# Shaping a nanobody against ribosome-binding factor A

The starting design is a 112-residue nanobody set against a helical face and an adjoining loop of ribosome-binding factor A from a Clostridia bacterium. All structures and effects on binding described here come from computational prediction, and none was measured at the bench.

Target sequence: MVNHRSFRMGEEIKRELSRLIHEEMKDPRLKGLISITHVDVTNDLGYARIYVSIMAEPADQSMTLQVLQKASGFLRSELAKTLATYQTPELIFKLDASIEYGARINRILEDINQQKGENK

Starting nanobody: EVQLVESGGGLVQAGGSLRLSCVASGIDFSLFLMAWYRQPPGNERDWVATIFGRRAQYADSVKGRFTVSRDNAKNTLYLQMNSLEPEDTATYYCWDILDDIWGQGTLVTVSS

The two are predicted to dock like this:
């Protein structure tokens, strides 16, 4: 069960990250439209899972997701400036698994991340 | 392969200004997520600034004095340094965060 505090923070993160991504990720090498569909914040406010929809070919989706993962520290610091709490969660970006196309990409990315023998 | 070359360092009197350049070469790369670091003599590398798109974050010690910008047409990241202090003396490095590539650095010396 999600408590009211983590749910409210998830909605704030969704709004603020959507604005940041829309405003700043305008590199012609990044193909496709990026939308945040859902944010799941842990009850201790330590982590936020950011589910994104990327309307692009699988290789471009993978590249865009990696860009978001590399930018997560910067984005976390930007969020800390606007969130109403003293604690800003660590950001984890994932493709939205409820979208058929995104579910295929999440499986491909998980396979790549398991090359060292680590499983999820 | 991406390569980064910093330039523009030198000797400057306190209160002066310098503009550092970081020219990137190689395949297409993302200048929208880049950073400047500096290493004072005998010390660890310290974060100076990060740029994401048109937004920048700065270390408290340089806020208001330093400005990061970029020119994507020239594949160049800039660090404009104003009101320089002797404590700004360091080798300055640019970092391509997405490709995890560092330049070789440019030395800035600020005399009092």
């Amino acid at each position: 069960m999600v408590n009211h505090r983590s749910f409210r923070m998830g909605e704030e993160i969704k709004r603020e990250l959507s604005r940041l991504i829309h405003e700043e990720m305008k590199d012609p090498r990044l193909k496709g439209l990026i939308s945040i569909t859902h944010v799941d914040v842990t009850n201790d406010l330590g982590y936020a899972r950011i589910y994104v929809s990327i309307m692009a070919e699988p290789a471009d989706q993978s590249m865009t997701l990696q860009v978001l993962q590399k930018a997560s520290g910067f984005l976390r610091s930007e969020l800390a400036k606007t969130l109403a709490t003293y604690q800003t969660p660590e950001l984890i970006f994932k493709l939205d698994a409820s979208i058929e196309y995104g579910a295929r990409i999440n499986r491909i990315l998980e396979d790549i991340n398991q090359q060292k023998g680590e499983n999820k | 392969e991406v390569q980064l070359v910093e330039s523009g360092g030198g000797l400057v009197q306190a209160g002066g200004s310098l503009r550092l350049s970081c020219v990137a070469s190689g395949i297409d790369f993302s200048l929208f997520l880049m950073a400047w670091y500096r290493q004072p003599p005998g010390n660890e590398r310290d974060w100076v600034a990060t740029i994401f798109g048109r937004r920048a974050q700065y270390a408290d010690s340089v806020k208001g004095r330093f400005t990061v910008s970029r020119d994507n047409a020239k594949n160049t990241l800039y660090l404009q340094m104003n009101s320089l202090e002797p404590e700004d003396t360091a080798t300055y490095y640019c970092w391509d965060i997405l490709d995890d590539i560092w330049g070789q650095g440019t030395l800035v010396t600020v005399s009092s």

Numbering runs sequentially along each chain rather than following an antibody scheme.

The nanobody's CDR2 makes much of the contact. Its T50, F52, R55 and Q57 gather around the target's F74, while R54 and R55 pair with nearby glutamates. In CDR1, F32 reaches the target's loop and L33 rests on a helix, as does L98 from CDR3.

Each variant is compared with the parent sequence, meaning the best design up to that point. Changes always refer to nanobody residues.

## T50->A

T50 in CDR2 lies against the target's F74. Trimming it to alanine is predicted to be strongly deleterious, and no reliable binding pose emerges. Alanine lacks threonine's hydroxyl and branching methyl, so it probably leaves the aromatic ring less well supported.

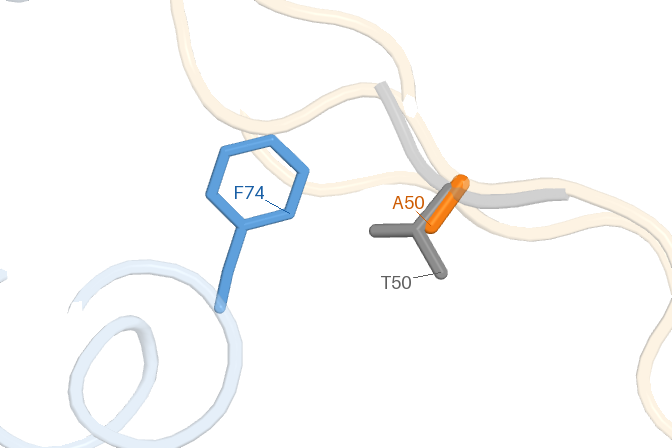
T50->A overlaid on the parent's pose near target F74, with the old side chain in gray, the new one in orange and target residues in blue. In every panel, a dashed line is a polar contact in that particular model; the description keeps to bonds found in a majority of the models.

## L31->F

L31 in CDR1 has no consistent contact with the target. Phenylalanine here is predicted to be neutral, so the parent stays. The ring finds no lasting partner either, which likely explains the indifference. Elsewhere, the nanobody's F29 and D96 engage target R29 and its F32 meets target E24, while L98 loses target K70.

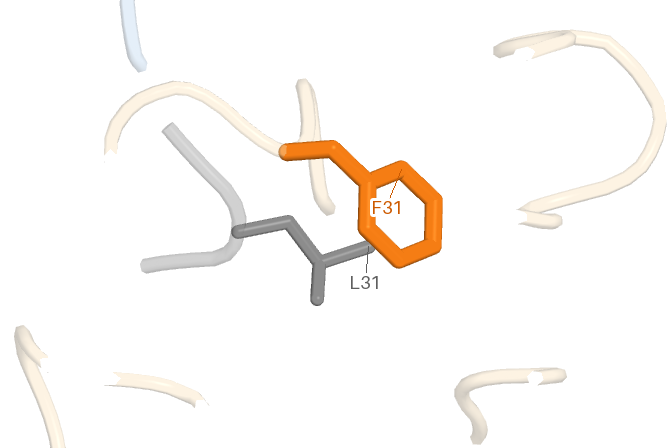
L31->F, with no target residue near enough to draw.

## Q57->H/L98->W

Q57 in CDR2 leans on target F74 and hydrogen bonds to both that residue's backbone and E78. L98 in CDR3 touches target V67 and K70. Together, the changes are predicted to be highly deleterious, leaving no dependable pose. Histidine may miss glutamine's partners, or tryptophan may crowd the helix, but the pair cannot separate these possibilities.

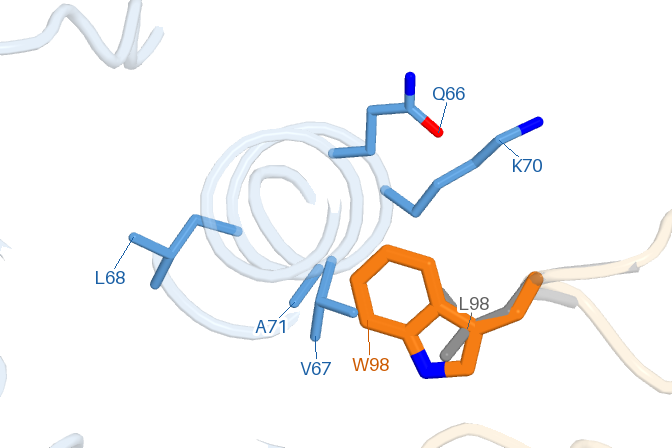
L98->W overlaid on the parent's pose, with target Q66, V67, L68, K70 and A71.

## Q57->M

Here Q57 alone changes, at its site beside target F74 and E78. The predicted effect is severely deleterious, with no convincing placement of the nanobody. Methionine is similar in size but cannot reproduce the amide's hydrogen bonds, suggesting that packing alone is insufficient here.

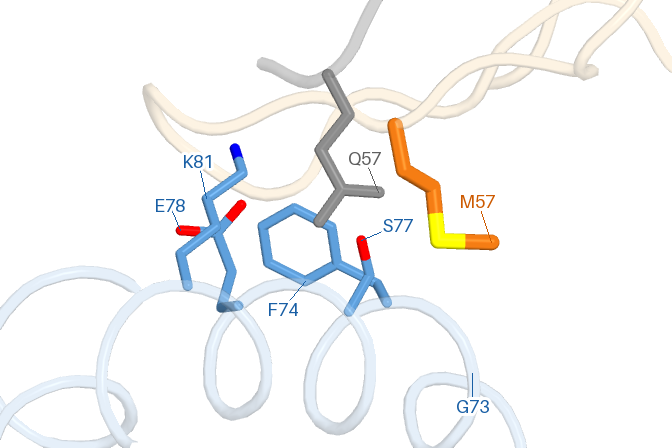
Q57->M beside target G73, F74, S77, E78 and K81.

## F29->V

F29 in CDR1 only grazes the target's R29. Valine is predicted to be neutral and is not carried forward. It makes no persistent contact, though the nanobody's S30 now meets target R29, F32 gains target E24, and L98 loses target K70. The original ring apparently contributes little.

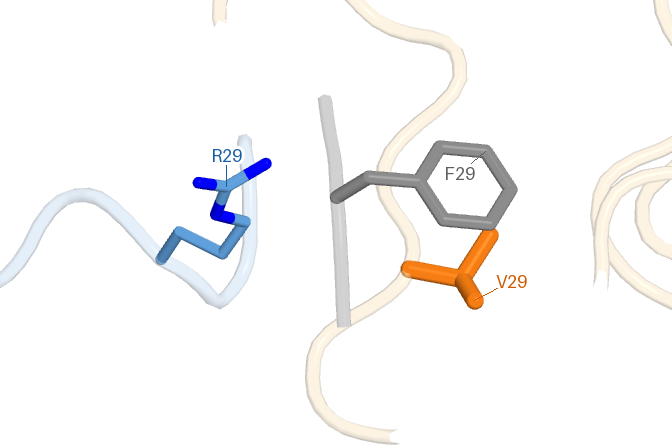
F29->V near target R29.

## F29->S/Q57->K

This variant replaces both F29, at the fringe of target R29, and Q57, the hydrogen-bonding partner of target F74 and E78. The combination is predicted to be strongly deleterious, and the complex has no trustworthy pose. Lysine could in principle pair with E78, but it lacks the amide's geometry. Earlier single changes make position 57 the likelier culprit, although serine is not tested alone.

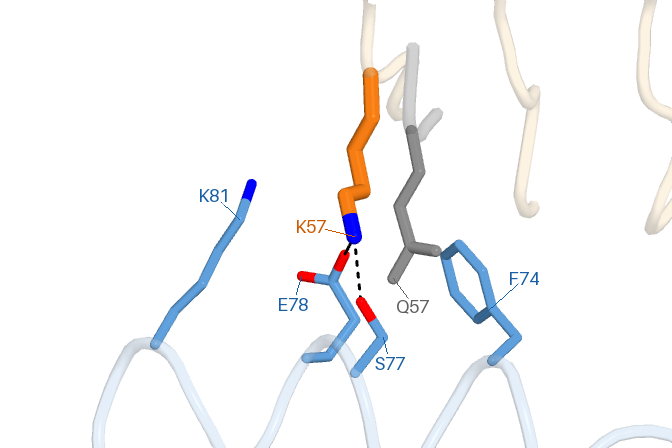
Q57->K among target F74, S77, E78 and K81.

## L33->M

L33 in CDR1 sits against target K70 and A71. Though chemically conservative, methionine is predicted to be sharply deleterious, yielding no reliable pose. Leucine's compact, branched shape may suit this helix surface better than a longer, flexible chain.

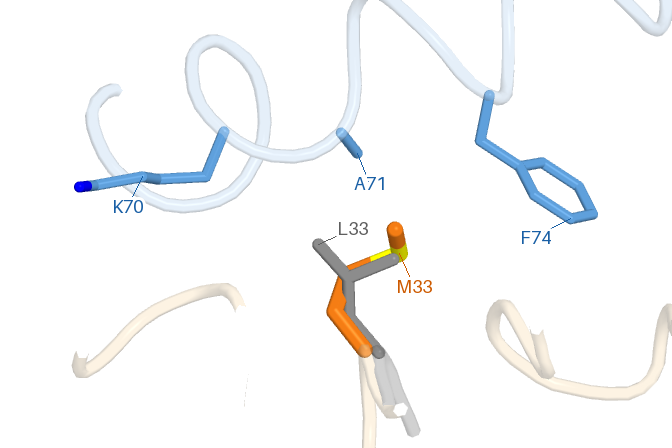
L33->M overlaid on the parent's pose, with target K70, A71 and F74.

## L98->V

This change shortens L98, the CDR3 residue touching target V67 and K70. It is predicted to be beneficial, and the variant becomes the parent sequence.

V98 keeps the V67 contact, and both it and its neighbor I97 now make backbone hydrogen bonds to target K70. The smaller side chain may let the CDR3 main chain settle closer to the helix.

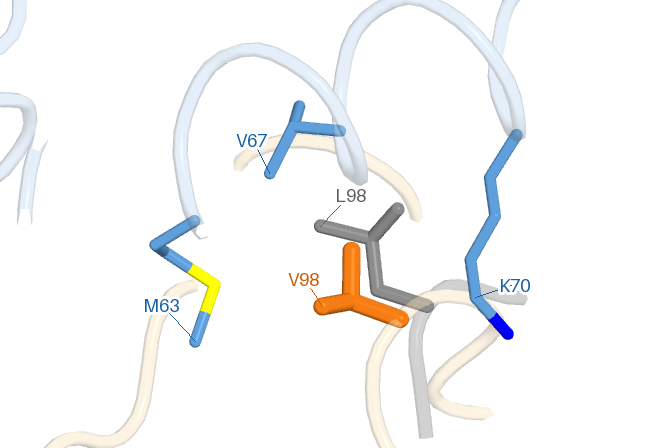
L98->V beside target M63, V67 and K70.

## F52->L

F52 in CDR2 spans target E24, M25, A71, F74 and L75. Leucine in its place is also predicted to be beneficial, and joins V98 in the parent.

L52 touches only target F74 and L75, while the nanobody's R55 adds packing against target E78 and D99 forms a salt bridge with target R29. The shorter reach does not itself explain the gain, which may come from these adjustments elsewhere.

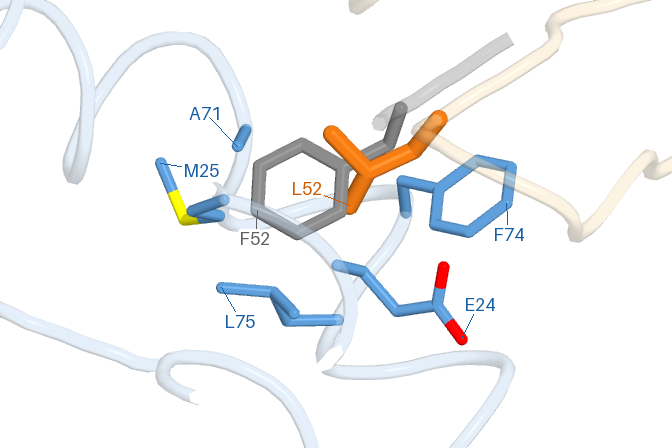
F52->L among target E24, M25, A71, F74 and L75.

## F29->N/R55->W

F29 brushes target R29. R55 in CDR2 lies along target L20, E24, F74 and E78 and forms salt bridges with both glutamates, despite the like charge of target R19 nearby. For this pair, the prediction is strongly deleterious.

N29 has no stable contact. W55 keeps the packing but cannot form salt bridges, a plausible cause that this double change does not isolate. The nanobody's L52 and Q57 gain some packing, but R54 and V98 lose backbone hydrogen bonds, and D99 loses target R29.

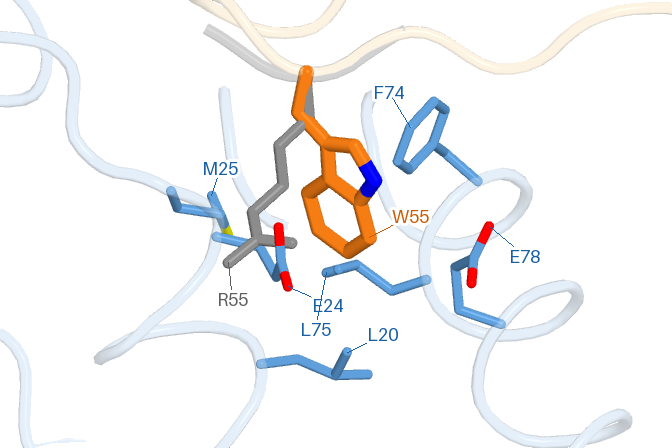
R55->W, with the parent overlaid on the variant's pose, near target L20, E24, M25, F74, L75 and E78.

## I51->R/R55->G

I51 in CDR2 makes only glancing contact with target F74, whereas R55 bridges target E24 and E78. Changing both is predicted to be heavily deleterious, and no credible pose results. Glycine gives up arginine's charge and packing, while a new charge at 51 could disturb the loop. Either might be responsible.

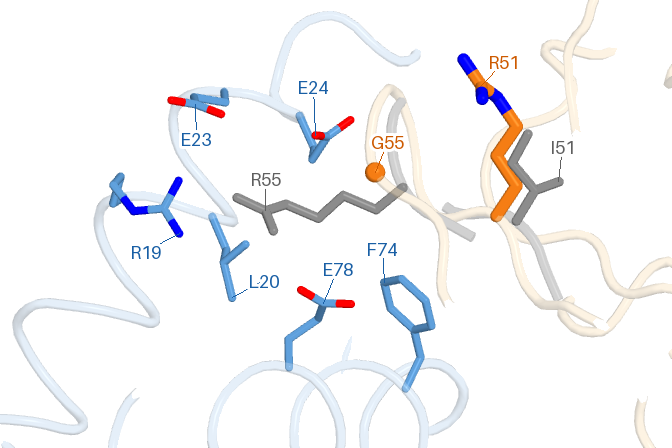
I51->R/R55->G with target R19, L20, E23, E24, F74 and E78.

## I51->L

On its own, I51 is exchanged for its isomer at the edge of target F74. The swap is predicted to be strongly deleterious, with no well-defined pose. So faint a contact does not explain the result. Isoleucine may instead help hold CDR2 in shape.

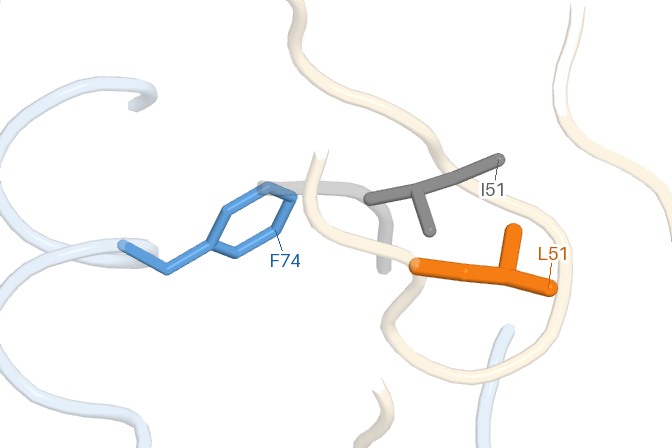
I51->L near target F74.

## L52->M/V98->P

L52 rests on target F74 and L75, while V98 touches target V67 and bonds through its backbone to K70. These changes are predicted to be highly deleterious in combination.

M52 extends its contacts to target E24 and M25, but P98 leaves V67 and K70 for target R29. Proline restricts the backbone and has no amide hydrogen to donate, so it may disrupt CDR3, though methionine could share the blame.

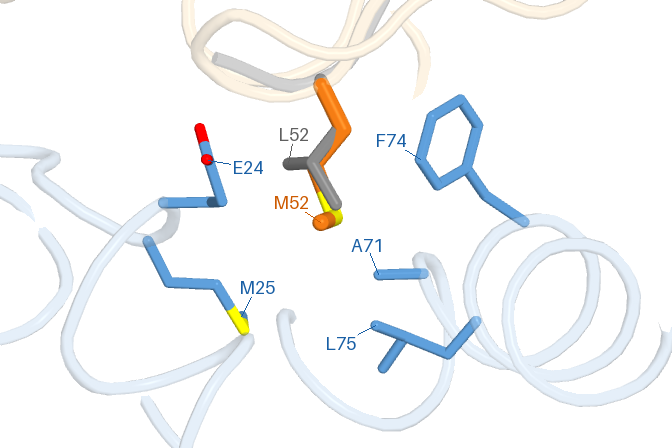
L52->M among target E24, M25, A71, F74 and L75.

## L33->H

In the current parent, L33 contacts target A71. Histidine is predicted to be severely deleterious, leaving the nanobody without a reliable pose. A polar ring probably fits poorly beside alanine's methyl group. Taken with the methionine result, this suggests that the site is particular about shape.

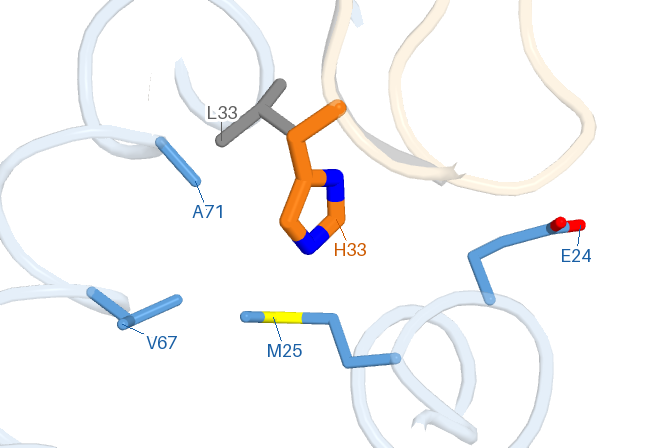
L33->H overlaid on the parent's pose, with target E24, M25, V67 and A71.

## R55->F

Now R55 changes alone, at its site between target E24 and E78. A strongly deleterious effect is predicted, with no convincing pose. Phenylalanine could offer packing against target F74 but no charge. Along with the tryptophan and glycine variants, this supports the idea that the salt bridges matter.

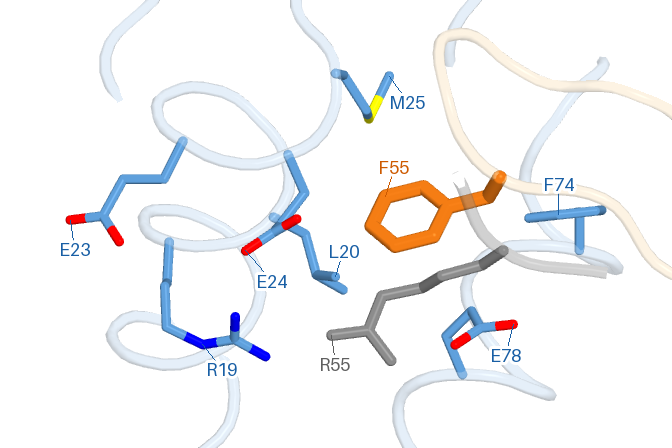
R55->F among target R19, L20, E23, E24, M25, F74 and E78.

## L52->W/R54->S

L52 contacts target F74 and L75. R54, also in CDR2, forms a salt bridge and a backbone hydrogen bond with target E24. The double change is predicted to be beneficial and is kept.

W52 reaches target M25, D27, L30, V67, A71, F74 and L75, and hydrogen bonds to D27. S54 holds E24 through a hydrogen bond. The nanobody's F32 shifts from target M25, D27 and L30 to P28 and R29, while L31 meets target K26. Tryptophan appears to fill the space between loop and helix, with its ring NH suited to the polar rim, but neither change can be credited separately.

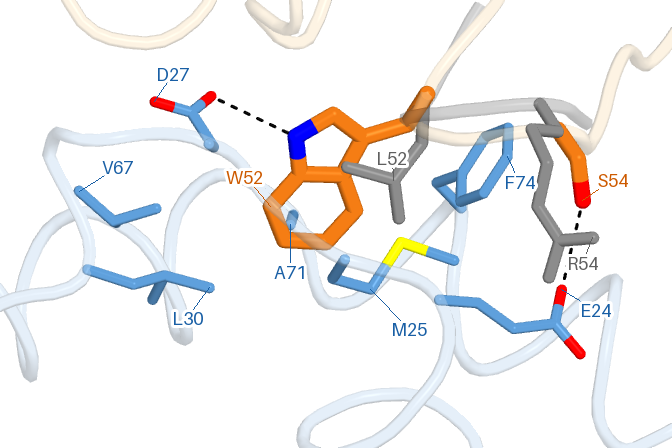
L52->W/R54->S with target E24, M25, D27, L30, V67, A71 and F74.

## What this target wants

The best design carries F52->W/R54->S/L98->V relative to the start. It is predicted to be far better than the starting nanobody, and its interface is modelled with confidence.

Final nanobody: EVQLVESGGGLVQAGGSLRLSCVASGIDFSLFLMAWYRQPPGNERDWVATIWGSRAQYADSVKGRFTVSRDNAKNTLYLQMNSLEPEDTATYYCWDIVDDIWGQGTLVTVSS

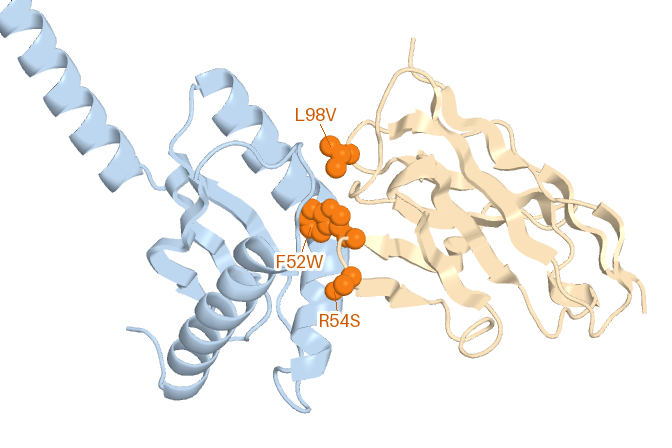
The whole final complex, with the target in pale blue, the nanobody in pale orange and side chains that differ from the start as orange spheres.

The predictions favor a nanobody that surrounds the target's F74 with nonpolar contacts and meets the neighboring acids with well-placed polar groups. That means threonine at 50, arginine at 55 for target E24 and E78, and glutamine at 57 for target E78 and the F74 backbone. Position 52 takes a hydrophobic side chain, with tryptophan alongside serine at 54 faring best. Size alone is no guide there, since leucine also improves on phenylalanine.

Along the helix, the predictions favor branched aliphatic residues: leucine at 33 against target A71 and F74, and valine at 98 against target V67. In the final model, the nanobody's D96 and D99 complement target R29. Its positions 29 and 31 look more forgiving, though the single changes there bring no gain.

The changes to avoid, by these predictions, are trimming T50, removing the charge at 55 or the amide at 57, and replacing L33 or I51, even with close chemical relatives. Tryptophan and proline at 98 are also suspect, although each appears only alongside another change.